Nanobody design against Large polyvalent protein-associated domain-containing protein

The target is Large polyvalent protein-associated domain-containing protein, possibly a single domain of it: MSKEANEVVLCVSNAYQKKFYLNENFNGLPQSIRDELKIMCVIYTEDIGGVLELVYDEAGNLELRTSCKEGDFCYDEIGSVLKIKQLRNEKRELLEALEMYYKVLYLGEGLEALDEEEKDE

The starting nanobody, numbered sequentially along its chain, is: QVQLQESGGGLVQAGGSLRLSCAASGFTYSDNTLGWYRQAPGKEREFVAWIDSAGDTNYADSVKGRFTISRDNAKNTVYLQMNSLKPEDTAVYYCARLEFDGYRLLPYWGQGTQVTVSS

Here is the predicted structure of the unmutated complex.
Amino acid sequence: MSKEANEVVLCVSNAYQKKFYLNENFNGLPQSIRDELKIMCVIYTEDIGGVLELVYDEAGNLELRTSCKEGDFCYDEIGSVLKIKQLRNEKRELLEALEMYYKVLYLGEGLEALDEEEKDE
Amino acid sequence: QVQLQESGGGLVQAGGSLRLSCAASGFTYSDNTLGWYRQAPGKEREFVAWIDSAGDTNYADSVKGRFTISRDNAKNTVYLQMNSLKPEDTAVYYCARLEFDGYRLLPYWGQGTQVTVSS
Repeated sequence: MSKEANEVVLCVSNAYQKKFYLNENFNGLPQSIRDELKIMCVIYTEDIGGVLELVYDEAGNLELRTSCKEGDFCYDEIGSVLKIKQLRNEKRELLEALEMYYKVLYLGEGLEALDEEEKDE
Repeated sequence: QVQLQESGGGLVQAGGSLRLSCAASGFTYSDNTLGWYRQAPGKEREFVAWIDSAGDTNYADSVKGRFTISRDNAKNTVYLQMNSLKPEDTAVYYCARLEFDGYRLLPYWGQGTQVTVSS
């Protein structure tokens, strides 16, 4: 099926072009969060190469998708998988914050991941 | 301390208009996203609209084309212009502010203002 399944790209880091792109719809994120996201993604592609794309799926879960260009025979596919697993663990709080931001703002979930939810008794 | 105060609610006939305001105090809101949610009796709170600090907006499908969100940064106020109102829009409308404290998303809610649309 087509990509029209309501996936939203957050950002892309491309080692071949040496460029990072943030979706302009997320310019409302605090600067510190945007900077940390860029640093995480650029460091990944400097270490591993290829392309790293962060995409929200239909449920608002953030997926880290990796790829390489045709002819990049030195690309370590197993190493990329292991590094993504490491990033998910090391950057868990950042990634969860980005998921919650999207879920609240784009998907309309009014939650509740809230240390202060007792305001509405 | 952050405070959000909604105003502008009331009783209006179907097809009519209302303008809601949400005045905020106790924060510098340049990095904050402001939004409107509503809750009808016996139903879950649902998203209506948000506006970010850059002026980008988003709307629930049920209100697109009828409601317009805007903000006045100088007055720390966000507005919701509601046109072509329907009885289904009847609800308590809440202003909300979303703020990060580190990675923790902190929503702040107002006390709500009642909007009642009669047929």

All effects on binding are estimated from computed structures, and neither the structures nor the effects have been tested experimentally.

The first step combines N58V, L106H and P107I in the binder and leaves predicted binding about the same. Asn58 only grazes the target's Tyr106, whereas valine rests against both that ring and target Asn25. Position 107 trades target Leu114 for Val104, which the binder's Leu98 stops touching, and position 106 has no stable contact either way. Contacts are largely redistributed, and the starting design is retained.

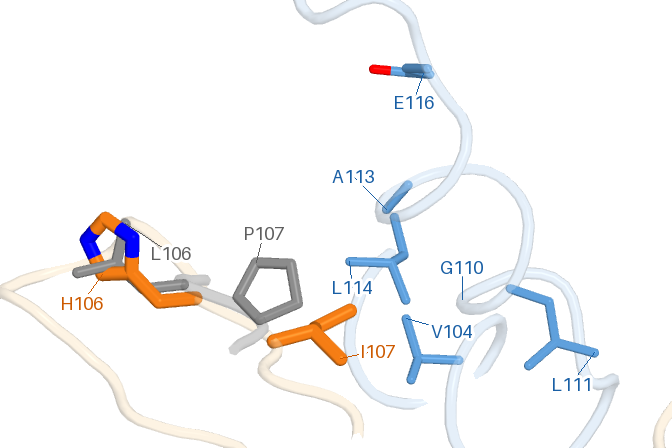
P107I and L106H, with old side chains in gray, new ones in orange and target residues, including Val104, Leu111 and Leu114, in blue. Dashes in these pictures mark polar contacts in a single prediction; only those that persist from model to model count as bonds in the text.

L98M, in CDR3, also makes little predicted difference. Methionine, hydrophobic like leucine but more flexible, covers the same target residues, Val104 and Leu105. The pose shifts: the binder's Tyr37 loses its hydrogen bond to the backbone of target Val104, while binder Asn58 gains one to target Asn25. Such exchanges may cancel, and leucine stays.

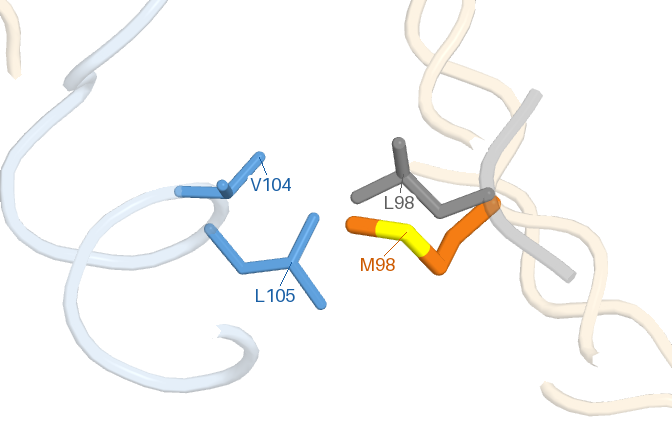
L98M beside target Val104 and Leu105.

With R104V, predicted binding again holds level. Neither side chain at this CDR3 position engages the target consistently, which may be why the charge is dispensable here. Elsewhere, binder Arg45 gains a hydrogen bond to the backbone of target Gly108, and binder Pro107 leaves target Leu114. The substitution is dropped.

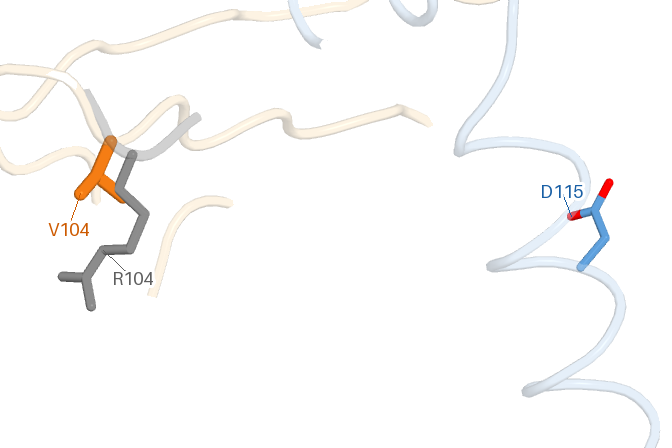
R104V with target Asp115.

The next step, Y108R, brings neither a predicted gain nor a loss. This CDR3 position has no lasting contact with the target as either an aromatic or a charged residue, so the interface seems indifferent to the exchange. Tyrosine remains.

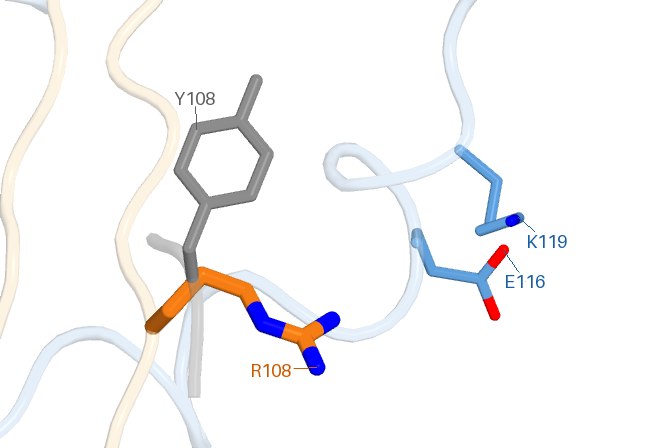
Y108R with target Glu116 and Lys119.

Together, D31T, G102D and Y103R give a comparable predicted binder. The binder's Tyr103 lies against target Ile33, Glu36, Glu93 and Leu94 and hydrogen-bonds to Glu36. Arginine forms a salt bridge with that glutamate, but loses Ile33 and brings its positive charge near target Lys91. Binder Thr31 picks up target Pro30, while position 102 still only brushes target Ile33. The pose moves, costing binder Tyr37 its hydrogen bond. Benefits and costs plausibly balance, and none of the three is kept.

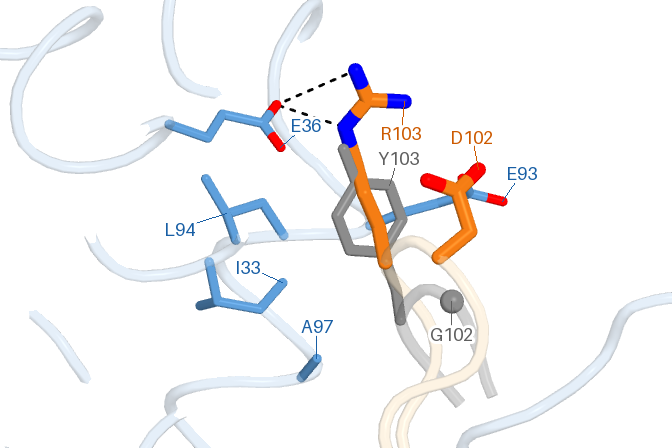
Y103R and G102D among target Ile33, Glu36, Glu93 and Leu94.

T33V, in CDR1, yields a predicted gain and becomes the best design so far. Both residues sit against the target's Leu105, and no new contact appears. Valine has nearly the shape of threonine, with a methyl in place of the hydroxyl, so the likely benefit is a wholly nonpolar side chain facing the leucine.

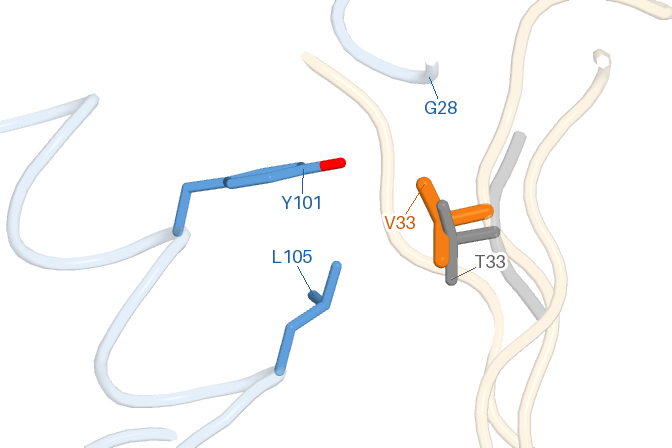
T33V with target Gly28, Tyr101 and Leu105.

On this background, Y103L leaves the prediction essentially unchanged. Leucine keeps the packing against target Glu93 and Leu94 but gives up target Ile33 and Glu36, including the hydrogen bond. Neither the ring nor its hydroxyl appears essential, although tyrosine is carried forward.

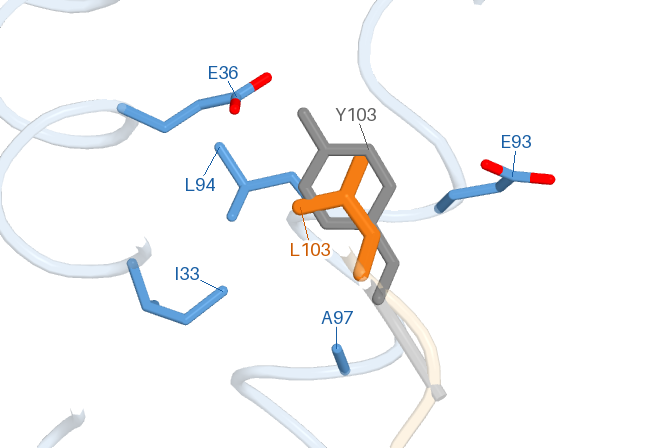
Y103L with target Ile33, Glu36, Glu93 and Leu94.

D56K, in CDR2, produces a large predicted gain. Aspartate lies at the edge of contact with the target's Glu24, whereas lysine packs against target Asn25. Binder Arg45 also gains contact with target Glu112. The substitution probably helps by removing a negative charge near an acidic residue and supplying a longer side chain that reaches the loop. Lys56 joins Val33 in the best design so far.

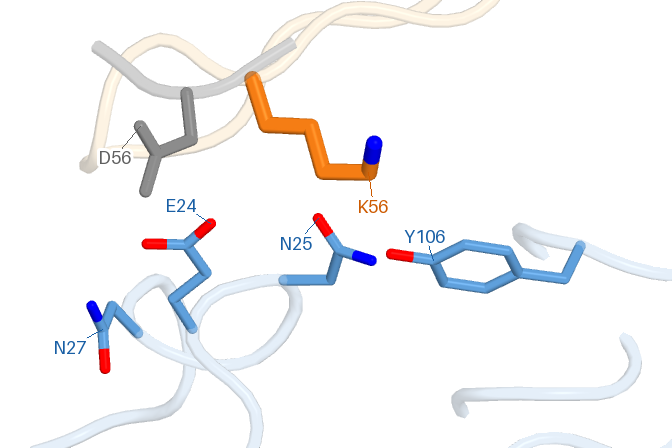
D56K with target Glu24, Asn25, Asn27 and Tyr106.

F100Y makes a far poorer predicted binder. Phe100, in CDR3, nestles against the target's Leu29, Pro30 and Tyr101, a largely nonpolar group. With tyrosine the complex cannot be modeled reliably, so there are no new contacts to compare. One reading is that the site lacks either room or a hydrogen-bond partner for the added hydroxyl. Phenylalanine stays.

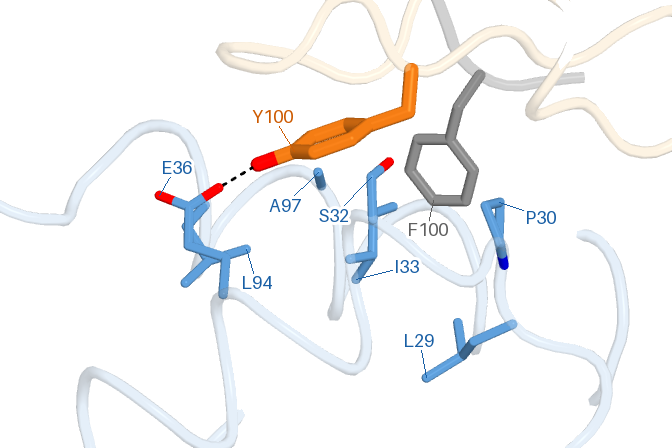
F100Y with target residues including Leu29, Pro30, Ile33 and Ala97.

Y103S results in a predicted loss and is set aside. Serine still touches target Glu93 and Leu94 but loses target Ile33 and Glu36, while binder Arg45 parts from target Glu112. Fresh contacts from binder Val33 to target Tyr101 and binder Phe100 to target Ile33 do not compensate. Leucine gives up the same partners at position 103 without penalty, so those contacts alone do not explain the result.

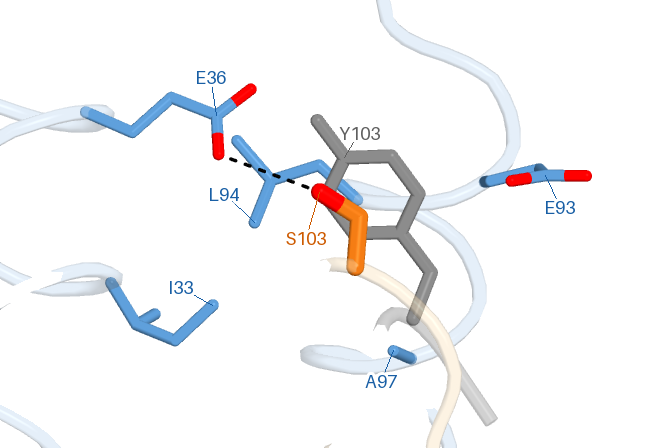
Y103S with target Ile33, Glu36, Glu93 and Leu94.

After D31S, predicted binding is much as before. This CDR1 position keeps its contact with target Pro30, and serine adds a hydrogen bond to the backbone of target Leu29, while binder Arg45 loses target Glu112. The new bond may do little more than replace one to water. Aspartate is retained.

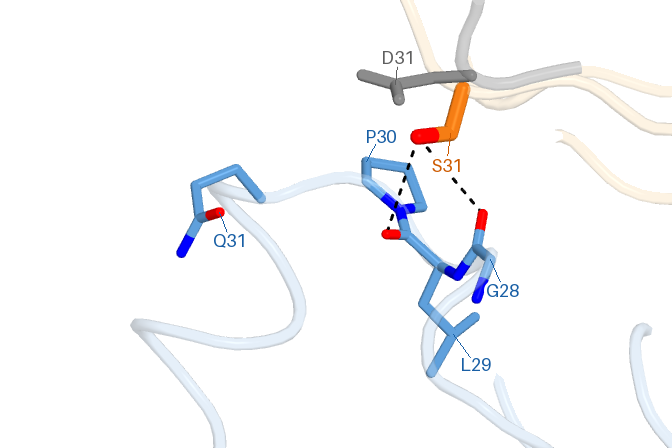
D31S alongside target Gly28, Leu29, Pro30 and Gln31.

Combining N58G, Y103F and R104V causes a large predicted loss, and all three are discarded. In the best design so far, binder Asn58 hydrogen-bonds to the backbone of target Leu105; glycine has no side chain to do so. Phe103 preserves the tyrosine's packing without its bond to target Glu36, and position 104 loses glancing contacts with target Glu118 and Glu121. Binder Leu98 also comes off target Leu105. Since Y103L and R104V are each tolerated on earlier backgrounds, N58G is the leading suspect, though this step does not isolate it.

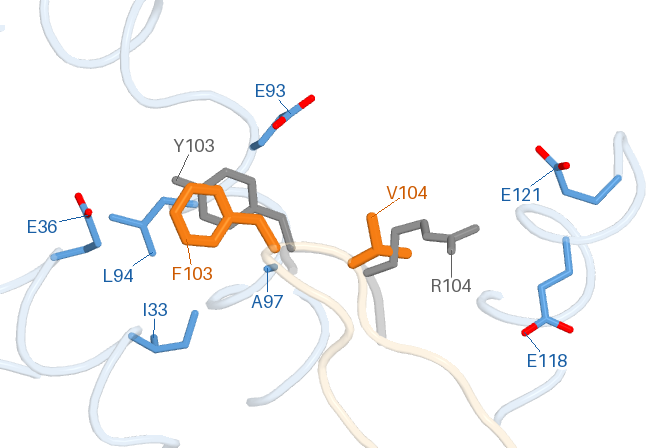
Y103F and R104V with target residues including Glu36, Leu94, Glu118 and Glu121.

V33A is about neutral for predicted binding. Alanine still reaches target Leu105, suggesting that a small nonpolar group suffices. Around it, binder Tyr37 gains a hydrogen bond to the backbone of target Glu109 and binder Phe47 meets target Gly108, while binder Trp50 loses its bond to the backbone of target Leu105. The best design so far keeps valine.

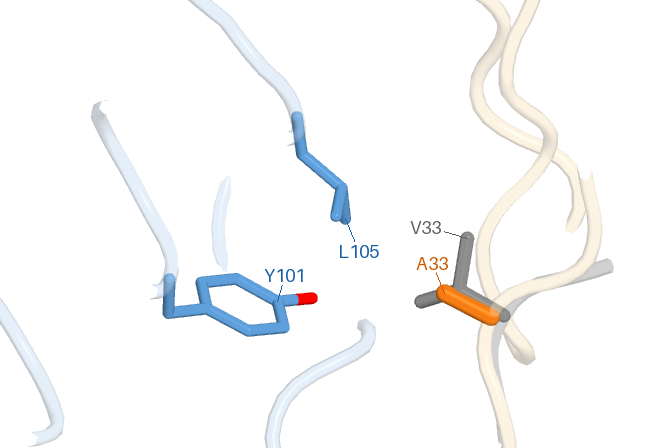
V33A beside target Tyr101 and Leu105.

K56R, Y103D and P107G together leave predicted binding roughly where it is. Arg56 preserves the positive charge and the contact with target Asn25, adding a hydrogen bond to the backbone of target Glu24. Asp103 holds on to target Glu93 and Leu94 but puts a negative charge near target Glu36, and Gly107 retains only a trace of proline's contact with target Leu114. New contacts from the binder's Tyr37 and Phe47 to target Glu109 and Gly108 may offset these apparent costs. The set is not adopted.

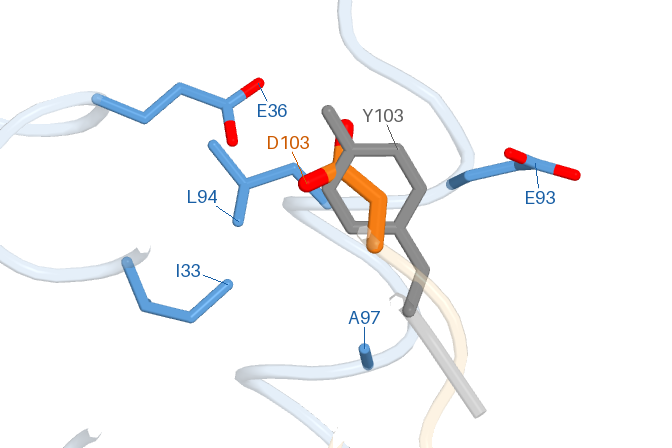
Y103D with target Ile33, Glu36, Glu93 and Leu94.

A step with K56G, N58S and L98F gives a much poorer predicted binder. Gly56 loses target Asn25, and Ser58 only skims target Tyr106, without asparagine's bond to the backbone of target Leu105. Binder Ser53 also loses its bond to target Gly28. Phe98 keeps target Leu105 and exchanges target Leu111 for Val104. A weakened CDR2 is a plausible cause, but the bulkier ring at position 98 cannot be excluded. None is kept.

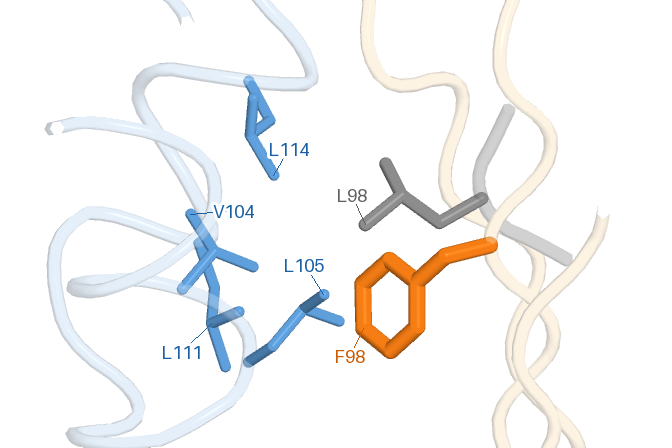
L98F with target Val104, Leu105, Leu111 and Leu114.

S53Y has no appreciable predicted effect. The CDR2 serine hydrogen-bonds to the backbone of target Gly28, whereas tyrosine finds no stable partner. That bond therefore seems to contribute little on its own. Serine remains.

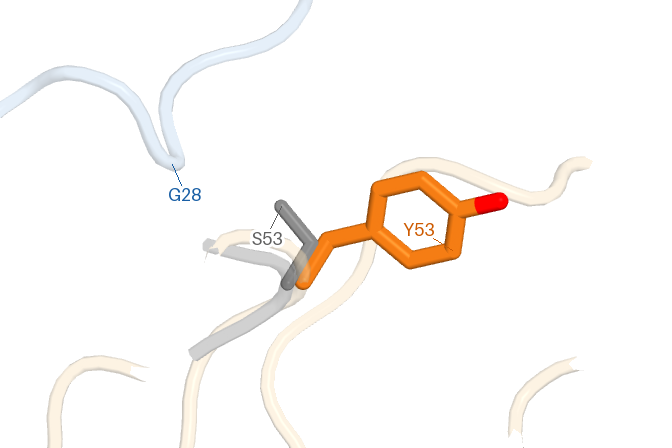
S53Y with target Gly28.

V33A, Y103D and P107G, made together, deliver a predicted gain and are kept. Ala33 stays on target Leu105. Asp103 touches target Glu93 and Leu94, with its charge close to target Glu36, and Gly107 only grazes target Leu111, Leu114 and Asp115. Binder Tyr37 moves from target Leu111 to Glu109, bonding to its backbone, and binder Phe47 meets target Gly108. Smaller side chains and a more flexible CDR3 may let the binder settle better. However, similar framework contacts arise in both neutral steps containing these substitutions, so the contacts do not fully explain the gain, and no single substitution earns the credit.

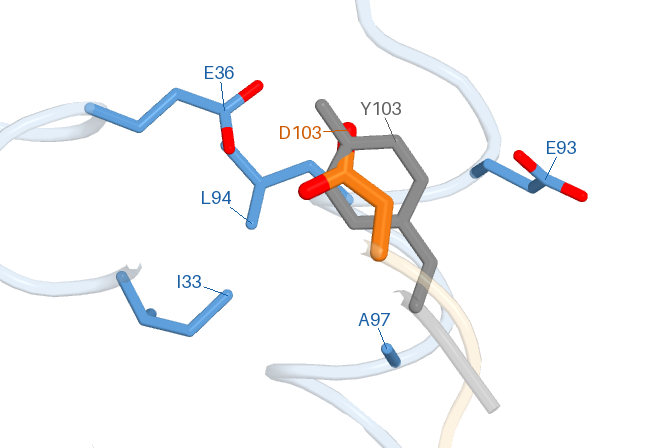
Y103D among target Ile33, Glu36, Glu93, Leu94 and Ala97.

The best design overall carries T33A, D56K, Y103D and P107G relative to the start and is a far better predicted binder, with a confidently modeled interface: QVQLQESGGGLVQAGGSLRLSCAASGFTYSDNALGWYRQAPGKEREFVAWIDSAGKTNYADSVKGRFTISRDNAKNTVYLQMNSLKPEDTAVYYCARLEFDGDRLLGYWGQGTQVTVSS

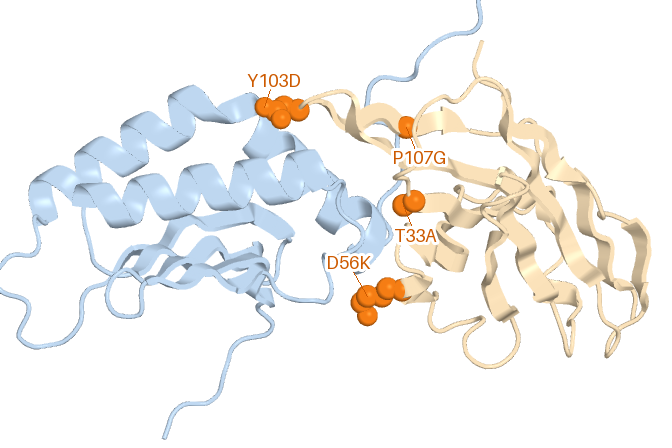
The final complex, with the target in pale blue, the binder in pale orange and side chains that differ from the start as orange spheres.

The predictions favor a nonpolar center against the target's helices. The binder's Phe100 covers target Leu29, Pro30, Ile33, Ala97 and Tyr101, while its Leu98 and Leu105 line the target helix from Ala97 to Leu105. Binder position 33 suits a small nonpolar residue, valine or alanine, against target Leu105. In CDR2, the models favor a long, positive side chain at position 56 near target Glu24 and Asn25, and probably Asn58, which bonds to the backbone of target Leu105 and Tyr106, although valine is tolerated there in an early combination. Binder Tyr37, Phe47 and Trp50 extend the interface over the target's loop from Gly108 to Leu111.

The predictions argue against tyrosine at binder position 100, aspartate at 56, serine at 103, and combinations that trim position 58 to glycine or serine. Position 103 otherwise accepts varied side chains, and the single substitutions at 31, 53, 104 and 108 matter little. An extra hydrogen bond or salt bridge is no assurance of a predicted gain, while substitutions that look neutral in one setting can be worth revisiting together.